The binder, a nanobody (VHH), covered a largely helical surface of a DUF1492 domain-containing protein from Absicoccus, where hydrophobic side chains lay among charged ones beside an arginine-bearing loop.

Target sequence: MDAKEYLRGIRKISYQIKEKREEIATLQAQIEGGSIGFESDGTQSGHTDTERNAHMIMDLTALKDELDHQSDMLILAMEKAIRLIAQMDDPLSQSILRLRYVRFESWESISTDLNYSVRHVHRLHAIALGEFQRILDKM

Starting nanobody: QVQLQESGGGLVQAGGSLRLSCAASGSINRLDLYGWYRQAPGKQREFVAISFGGYTNYAGSVKGRFTISRDNAKNTVYLQMNSLEPEDTAVYYCNVHILITDYWGQGTQVTVSA

Computed backbone of the complex, before any changes:
Amino acid sequence: MDAKEYLRGIRKISYQIKEKREEIATLQAQIEGGSIGFESDGTQSGHTDTERNAHMIMDLTALKDELDHQSDMLILAMEKAIRLIAQMDDPLSQSILRLRYVRFESWESISTDLNYSVRHVHRLHAIALGEFQRILDKM
Amino acid sequence: QVQLQESGGGLVQAGGSLRLSCAASGSINRLDLYGWYRQAPGKQREFVAISFGGYTNYAGSVKGRFTISRDNAKNTVYLQMNSLEPEDTAVYYCNVHILITDYWGQGTQVTVSA
Repeated sequence: MDAKEYLRGIRKISYQIKEKREEIATLQAQIEGGSIGFESDGTQSGHTDTERNAHMIMDLTALKDELDHQSDMLILAMEKAIRLIAQMDDPLSQSILRLRYVRFESWESISTDLNYSVRHVHRLHAIALGEFQRILDKM
Repeated sequence: QVQLQESGGGLVQAGGSLRLSCAASGSINRLDLYGWYRQAPGKQREFVAISFGGYTNYAGSVKGRFTISRDNAKNTVYLQMNSLEPEDTAVYYCNVHILITDYWGQGTQVTVSA
């Protein structure tokens, strides 16, 4: 397995989960608004609004199920990444991979945290990926 | 939004122990990554410990002496610090990382006298 692809995959899952949570929150607010089934003049639109609410509840359930699956994937991947990073010998390499792939910091934030130029951080990151790849290859 | 409140810091003699607490407010779930970080005067903030799921990891300098734990029912994270050394003197910060968002406490001072 390619170390870079594995570690980048964690960030991708995290962003997908964030987007899914926002979608769920929006749909849930629409359902809980209580006025979805009412016209602007206060009358409840009939059978069509009941059918629309049922579809939204079914959609919400499906989104929540998908979110649970993605969350399980992230938990497994993140726990593995933390464990493998902890096996690395070089504390600087550990710090870079932890900051980038466990804390999801930007390169600029890592540069500030470690007091290195962004270009130097990229070079150190390449070294860290090499050590991580060797750990992955022994599994 | 999560608010974090640290407590348990103070002055302790070398070889002593302290237990830091971090009470979290708001909605916290299984995707939350909890951590402790510290910053000594004139130094950059450094990693101390993290807890994610059932997994924990420590900085080499504190491994075997410090233990991170959490009580999900109380939304509280702990850092048990044993065999304290003067080099452990710092402001300790609680951190909760939720996906791409960090939440930090205000910090609690730990001072270890020789």

All structures and binding effects were computed, and none was tested experimentally. Residues are numbered sequentially along each chain, not by an antibody scheme. Each mutant was made from, and compared with, the best design so far, called the template.

## F52→L + H97→F

In the starting binder, F52 of CDR2 lay against target I75, M78, E79 and I82, while H97 of CDR3 touched target R103 and hydrogen-bonded to its backbone. Applied to the template, F52→L + H97→F was predicted to disfavor binding strongly. No reliable pose emerged. Leucine may have covered the hydrophobic patch less fully, and a phenylalanine side chain cannot hydrogen-bond, but the two effects were not separable.

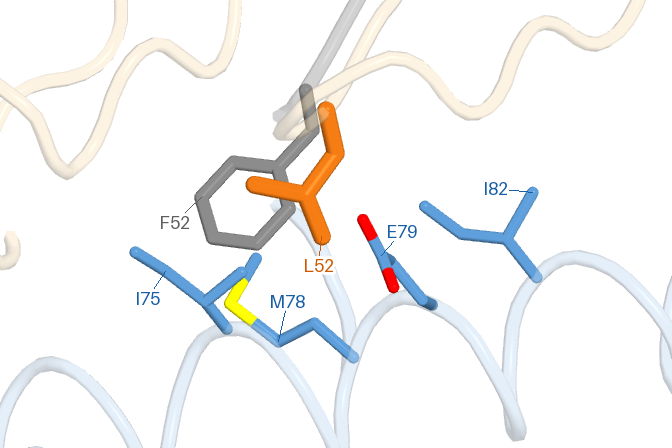
F52→L near target I75, M78, E79 and I82, with the old side chain gray, the new one orange and target residues blue. These views use one predicted model apiece and draw its polar contacts as dashes; only those that persist from model to model count as bonds in the text.

## F52→L + L99→M

Here the same CDR2 edit was paired with one at CDR3 L99, which contacted target S14, I17, K18 and R21. Judged against the template, F52→L + L99→M conferred greatly diminished predicted binding. The binder again could not be placed with confidence. Their shared edit suggested that both mutants missed the aromatic ring of F52, although it was never changed alone.

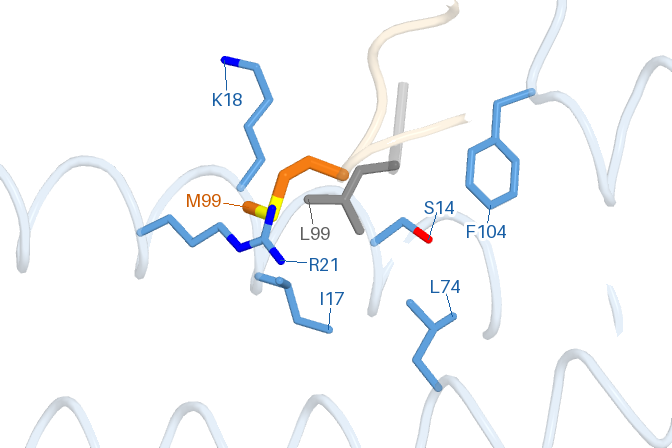
L99→M, overlaid on the template's pose, near target S14, I17, K18 and R21.

## G54→S

G54 in CDR2 hydrogen-bonded through its backbone to target E79. The computed effect of G54→S was much stronger binding, and this mutant became the template. Serine kept the backbone bond, and a like-charge approach between binder D102 and target E105 disappeared. These contacts did not clearly explain so large a gain; serine may have restrained the loop better than flexible glycine.

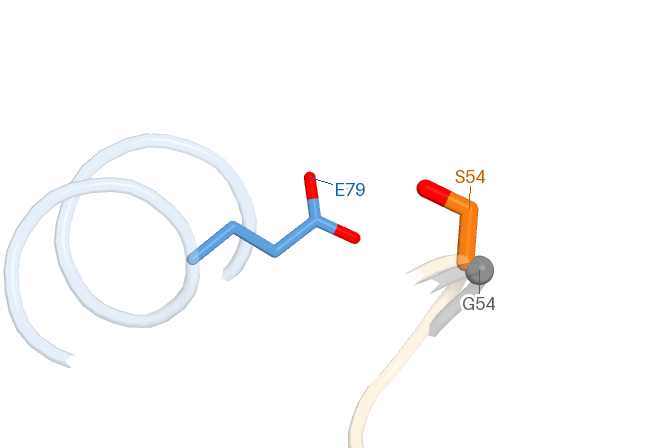
G54→S beside target E79.

## L31→I

L31 in CDR1 rested on target I17, S71 and I75. Applied to the template, L31→I heavily disfavored binding in the model. Isoleucine retained those neighbors and added target L74, so the contacts did not account for the decline. Its branch next to the backbone may have suited the site poorly.

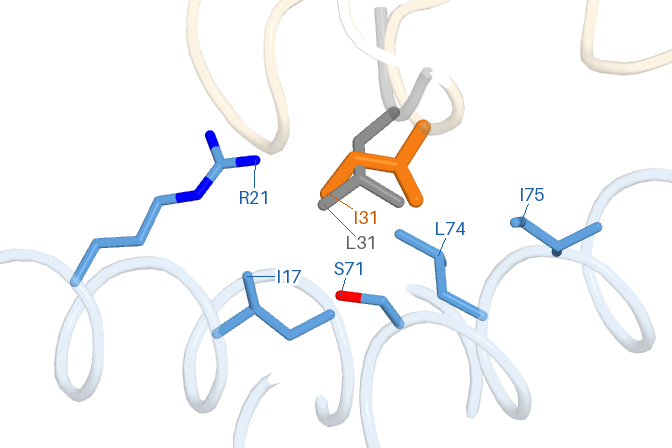
L31→I among target I17, S71, L74 and I75.

## H97→K + I98→D

In CDR3, H97 lay against target R103, and I98 only grazed target R21. Relative to the template, H97→K + I98→D conferred much poorer predicted binding. Modeling gave no dependable pose. Lysine would have brought a positive charge close to the target's R103, a plausible source of repulsion, though neither edit was isolated.

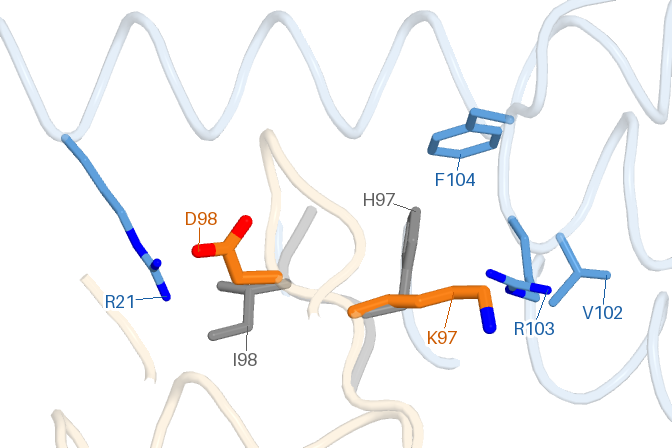
H97→K + I98→D, overlaid on the template's pose, near target R21 and R103.

## Y55→V + L99→Y

Y55 in CDR2 contacted target E79 and R83, while L99 in CDR3 contacted target I17, K18 and R21. The expected effect of Y55→V + L99→Y was far stronger binding, and both edits were carried forward. V55 additionally reached target I82, and Y99 lay against target S14, Y15, K18 and F104, as binder I100 lost contact with Y15 and K18. Binder L33 now met target V102, binder I50 met target R98, and binder S54 gained a side-chain hydrogen bond to target E79. The smaller valine may have let CDR2 settle closer, but the gain belonged to the pair.

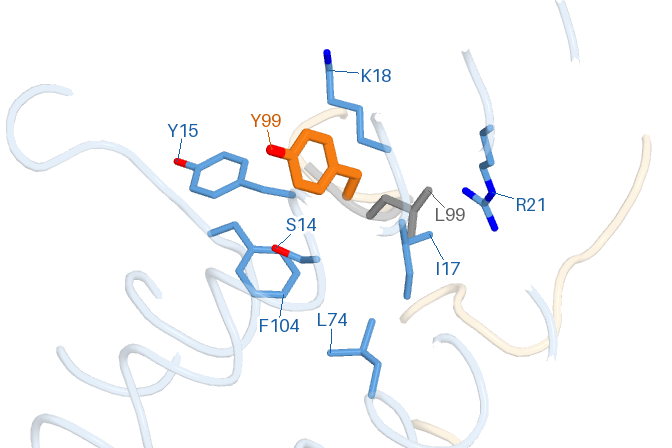
L99→Y near target S14, Y15, K18 and F104.

## N57→G + D102→F

N57 in CDR2 hydrogen-bonded to target R98. D102 in CDR3 formed a salt bridge with target R103 and was once more close to the like charge of target E105. Applied to the template, N57→G + D102→F was computed to disfavor binding sharply. The pose became uncertain. Removing polar partners for both arginines probably outweighed any relief of repulsion.

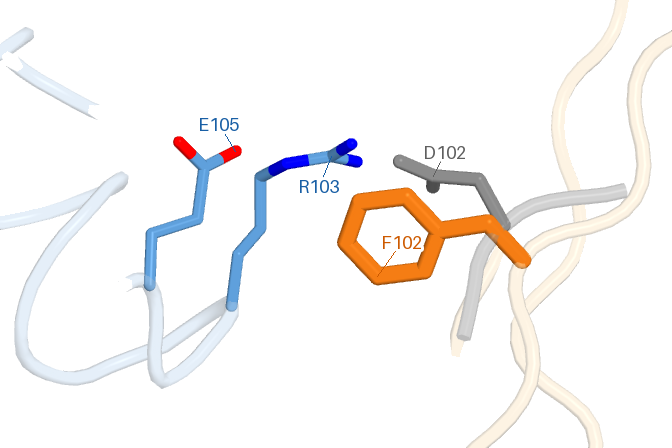
D102→F, overlaid on the template's pose, near target R103 and E105.

## I50→Y

I50 in CDR2 sat against target I82 and R98. Judged against the template, I50→Y conferred greatly reduced modeled binding. Tyrosine kept those contacts and extended to target V102, while binder N57 lost its hydrogen bond to target R98. The ring was perhaps too bulky to fit without disturbing its neighbors.

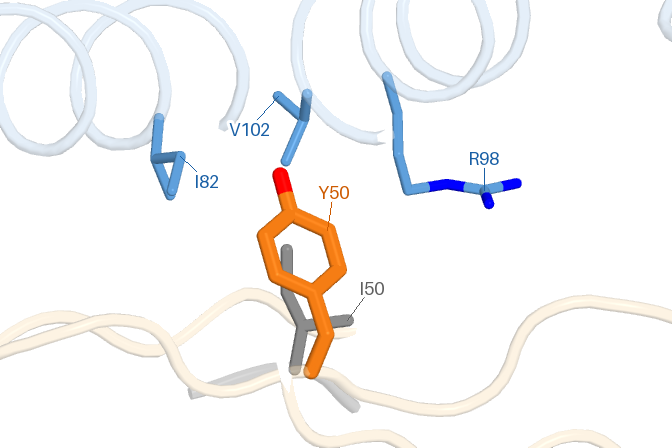
I50→Y among target I82, R98 and V102.

## S54→T + V55→I

In CDR2, S54 hydrogen-bonded to target E79 through backbone and side chain, and V55 touched target E79, I82 and R83. The predicted effect of S54→T + V55→I was much weaker binding. T54 preserved the hydrogen bonding, but I55 no longer touched target R83. Each edit added only one carbon, suggesting little spare room at one or both positions.

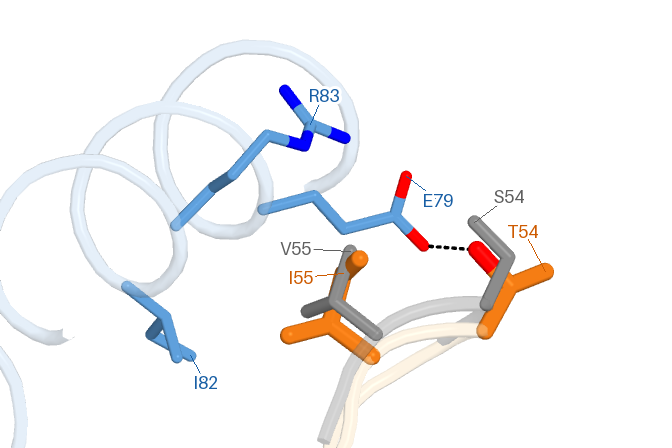
S54→T + V55→I near target E79, I82 and R83.

## I98→D + Y99→L

In CDR3, I98 had no persistent target contact, while Y99 lay on target S14, Y15, K18 and F104. Applied to the template, I98→D + Y99→L favored predicted binding, and this mutant became the template. D98 formed a salt bridge with target R21, and the restored L99 contacted target I17, K18 and F104. Binder L31 gained target L74, and binder I100 regained target K18. Charge pairing, repacking or both could have helped. The result also cast suspicion on lysine in H97→K + I98→D, although that template had differed.

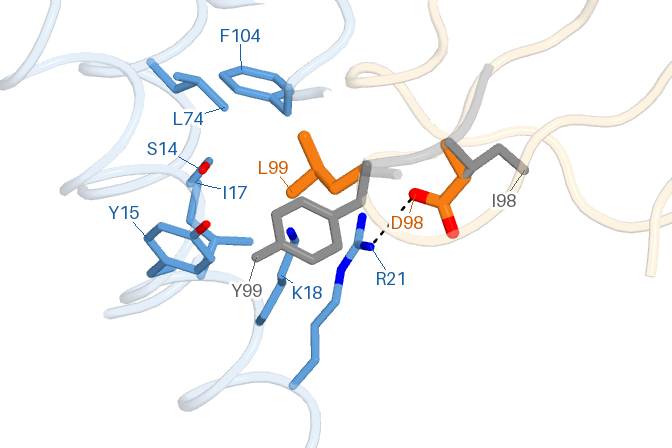
I98→D + Y99→L near target I17, K18, R21 and F104.

## N57→S

In the updated template, CDR2 N57 only brushed target I82, A86 and R98. Judged against it, N57→S conferred essentially no change in predicted binding and was not kept. Serine stayed in marginal contact with target I82 and A86. The position appeared peripheral, with little to lose from a smaller polar side chain.

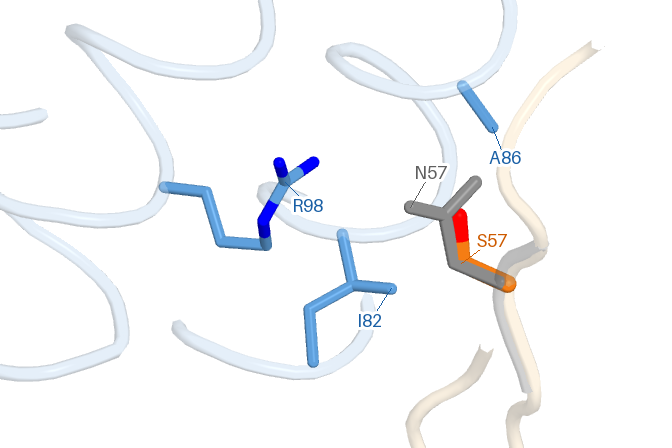
N57→S near target I82, A86 and R98.

## L31→F + S54→L

L31 in CDR1 contacted target I17, S71, L74 and I75, and S54 in CDR2 hydrogen-bonded to target E79. The modeled effect of L31→F + S54→L was far weaker binding. F31 lost target L74 and I75, and L54 retained only the backbone bond. Binder R30 also lost its hydrogen bond to target D68, and binder D98 its salt bridge to target R21. Added bulk at either site may have unseated neighboring contacts.

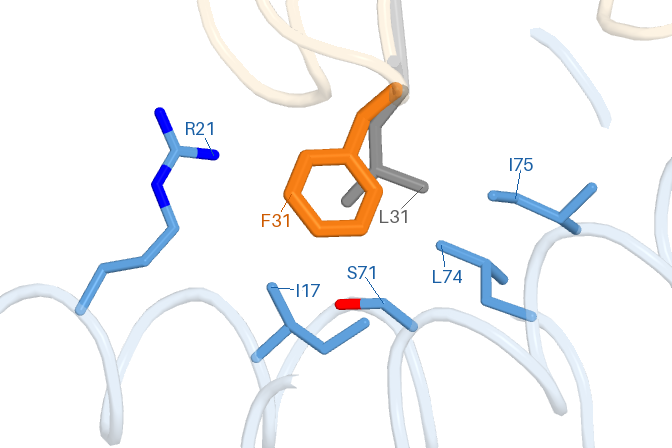
L31→F near target I17, S71, L74 and I75.

## R30→T

R30 in CDR1 formed salt bridges with target D68 and D72, hydrogen-bonded to the D68 backbone and leaned on target I75. Applied to the template, R30→T was predicted to disfavor binding severely. Threonine made no lasting contact, the pose shifted, and binder L31 and L99 lost target L74 and I17, respectively. The long, positive arginine apparently anchored the binder at this acidic patch.

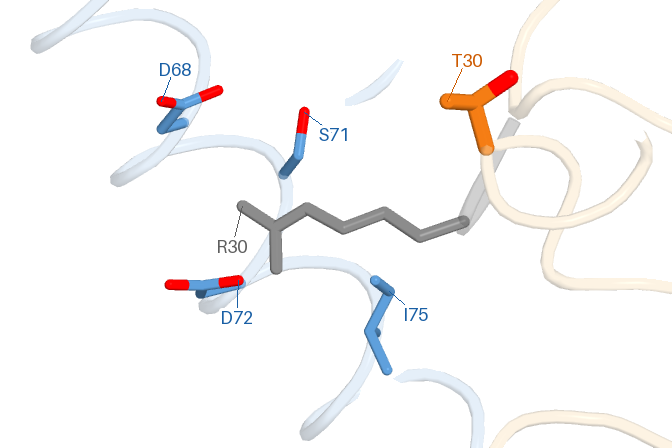
R30→T near target D68, D72 and I75.

## H97→Q

H97 in CDR3 touched target R103 and hydrogen-bonded to its backbone. Compared with the template, H97→Q conferred about the same computed binding, and histidine was retained. Glutamine reproduced both interactions and added a hydrogen bond to the arginine side chain. An uncharged hydrogen-bonding group seemed sufficient, with no need for a ring.

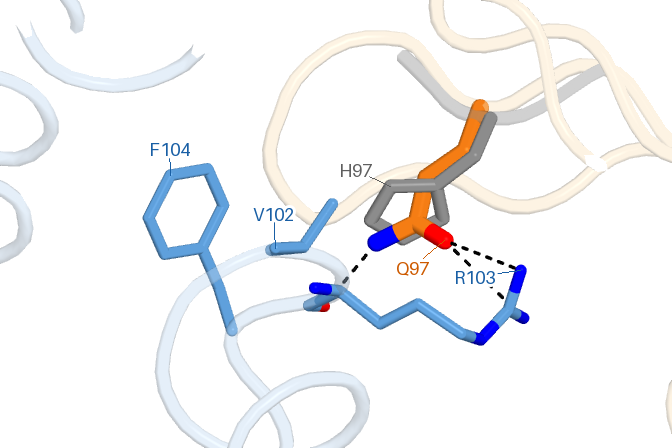
H97→Q beside target R103.

## N95→L

N95 in CDR3 hydrogen-bonded to target R103. The expected effect of N95→L was binding neither stronger nor weaker, so the template stood. Leucine packed against the arginine instead. Binder L33 lost target V102, and binder D98 exchanged its salt bridge with target R21 for a backbone hydrogen bond. Neither the N95 bond nor that salt bridge appeared indispensable when other contacts replaced them.

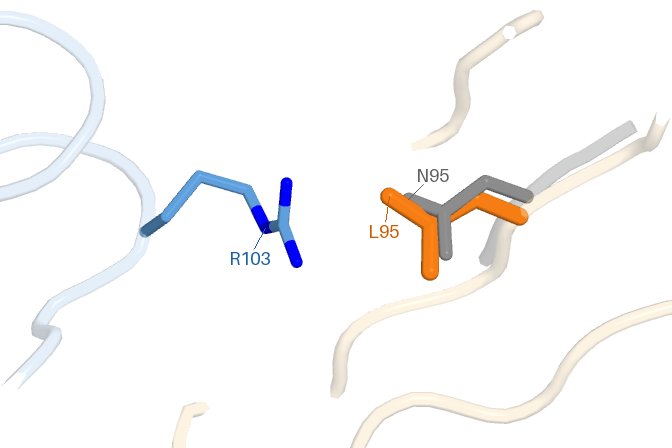
N95→L beside target R103.

## L33→Y + V55→A

L33 in CDR1 touched target V102, and V55 in CDR2 touched target E79, I82 and R83. Applied to the template, L33→Y + V55→A strongly disfavored modeled binding. A55 kept the same neighbors, and Y33 added target R103. Hydrogen bonds appeared from binder S54 to target R83 and from the binder D98 backbone to target R21, but binder H97 and L31 lost their packing on target R103 and L74, respectively. Tyrosine may have crowded H97, or alanine may have underfilled its site.

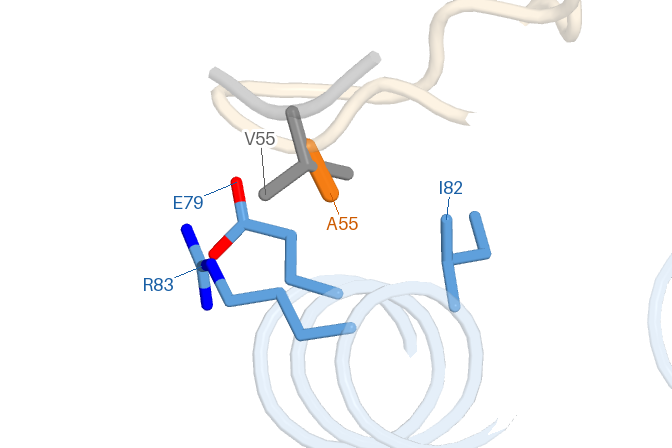
V55→A near target E79, I82 and R83.

## N29→S

N29 in CDR1 made only glancing contact with target R21. Judged against the template, N29→S conferred no appreciable change in predicted binding and was not adopted. Serine hydrogen-bonded to the arginine, but such a bond at the interface edge may have done little more than replace one to water.

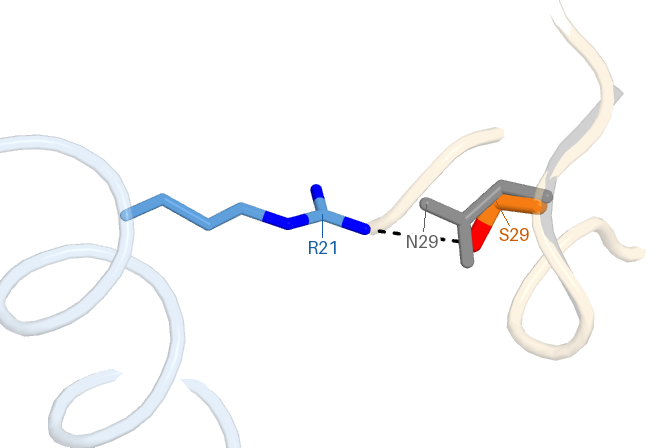
N29→S beside target R21.

## L33→V

L33 in CDR1 rested against target V102. The computed effect of L33→V was binding of about equal strength, leaving the template unchanged. Valine maintained the contact, suggesting that a smaller aliphatic side chain was enough.

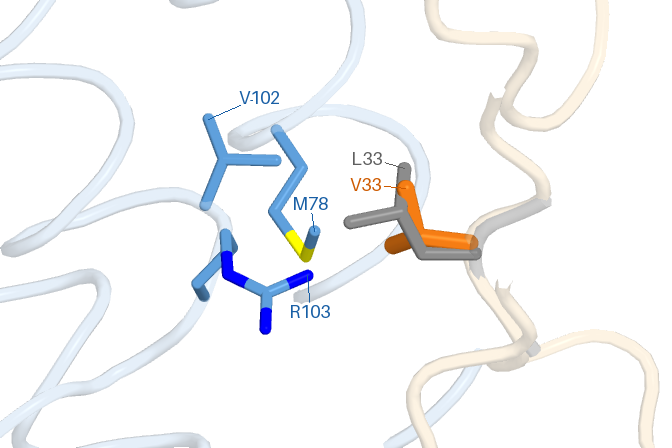
L33→V near target M78, V102 and R103.

## The best design and the target's preferences

The best design carried G54→S + Y55→V + I98→D, with position 99 back at leucine. It had a confidently modeled interface and was predicted to bind far better than the starting nanobody.

Final sequence: QVQLQESGGGLVQAGGSLRLSCAASGSINRLDLYGWYRQAPGKQREFVAISFGSVTNYAGSVKGRFTISRDNAKNTVYLQMNSLEPEDTAVYYCNVHDLITDYWGQGTQVTVSA

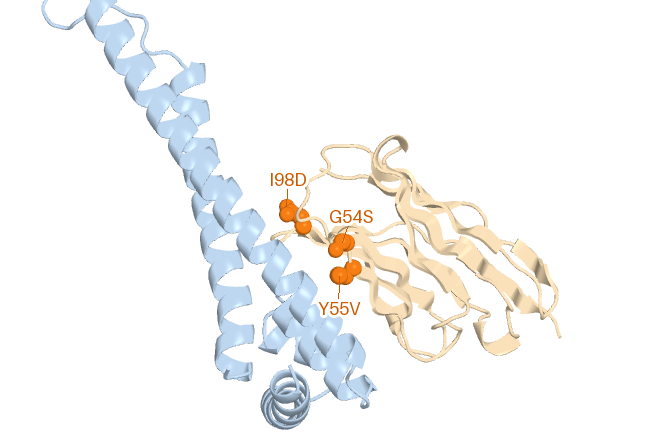
The whole final complex, with the target pale blue, the binder pale orange and side chains that differ from the start as orange spheres.

The predictions favored a long, positive side chain at binder position 30, facing target D68 and D72, next to leucine at 31 on target I17, L74 and I75. Around target I82 they favored isoleucine over tyrosine at binder 50 and, on evidence from paired edits, phenylalanine at 52 and valine at 55. Serine at binder 54 suited target E79.

Target R103 was best met by histidine or glutamine at binder 97, with aspartate retained at 102. Binder D98 and L99 were favored as a pair along target I17, K18 and R21. Binder positions 29, 33, 57 and 95 each tolerated a modest substitution.

The predictions argued against replacing binder R30 with a short neutral residue or reshaping L31 and, less certainly, against enlarging positions 33 and 54 or placing positive charge beside target R103. Added contacts alone did not reliably improve predicted binding; side-chain shape and complementary charge appeared to matter more.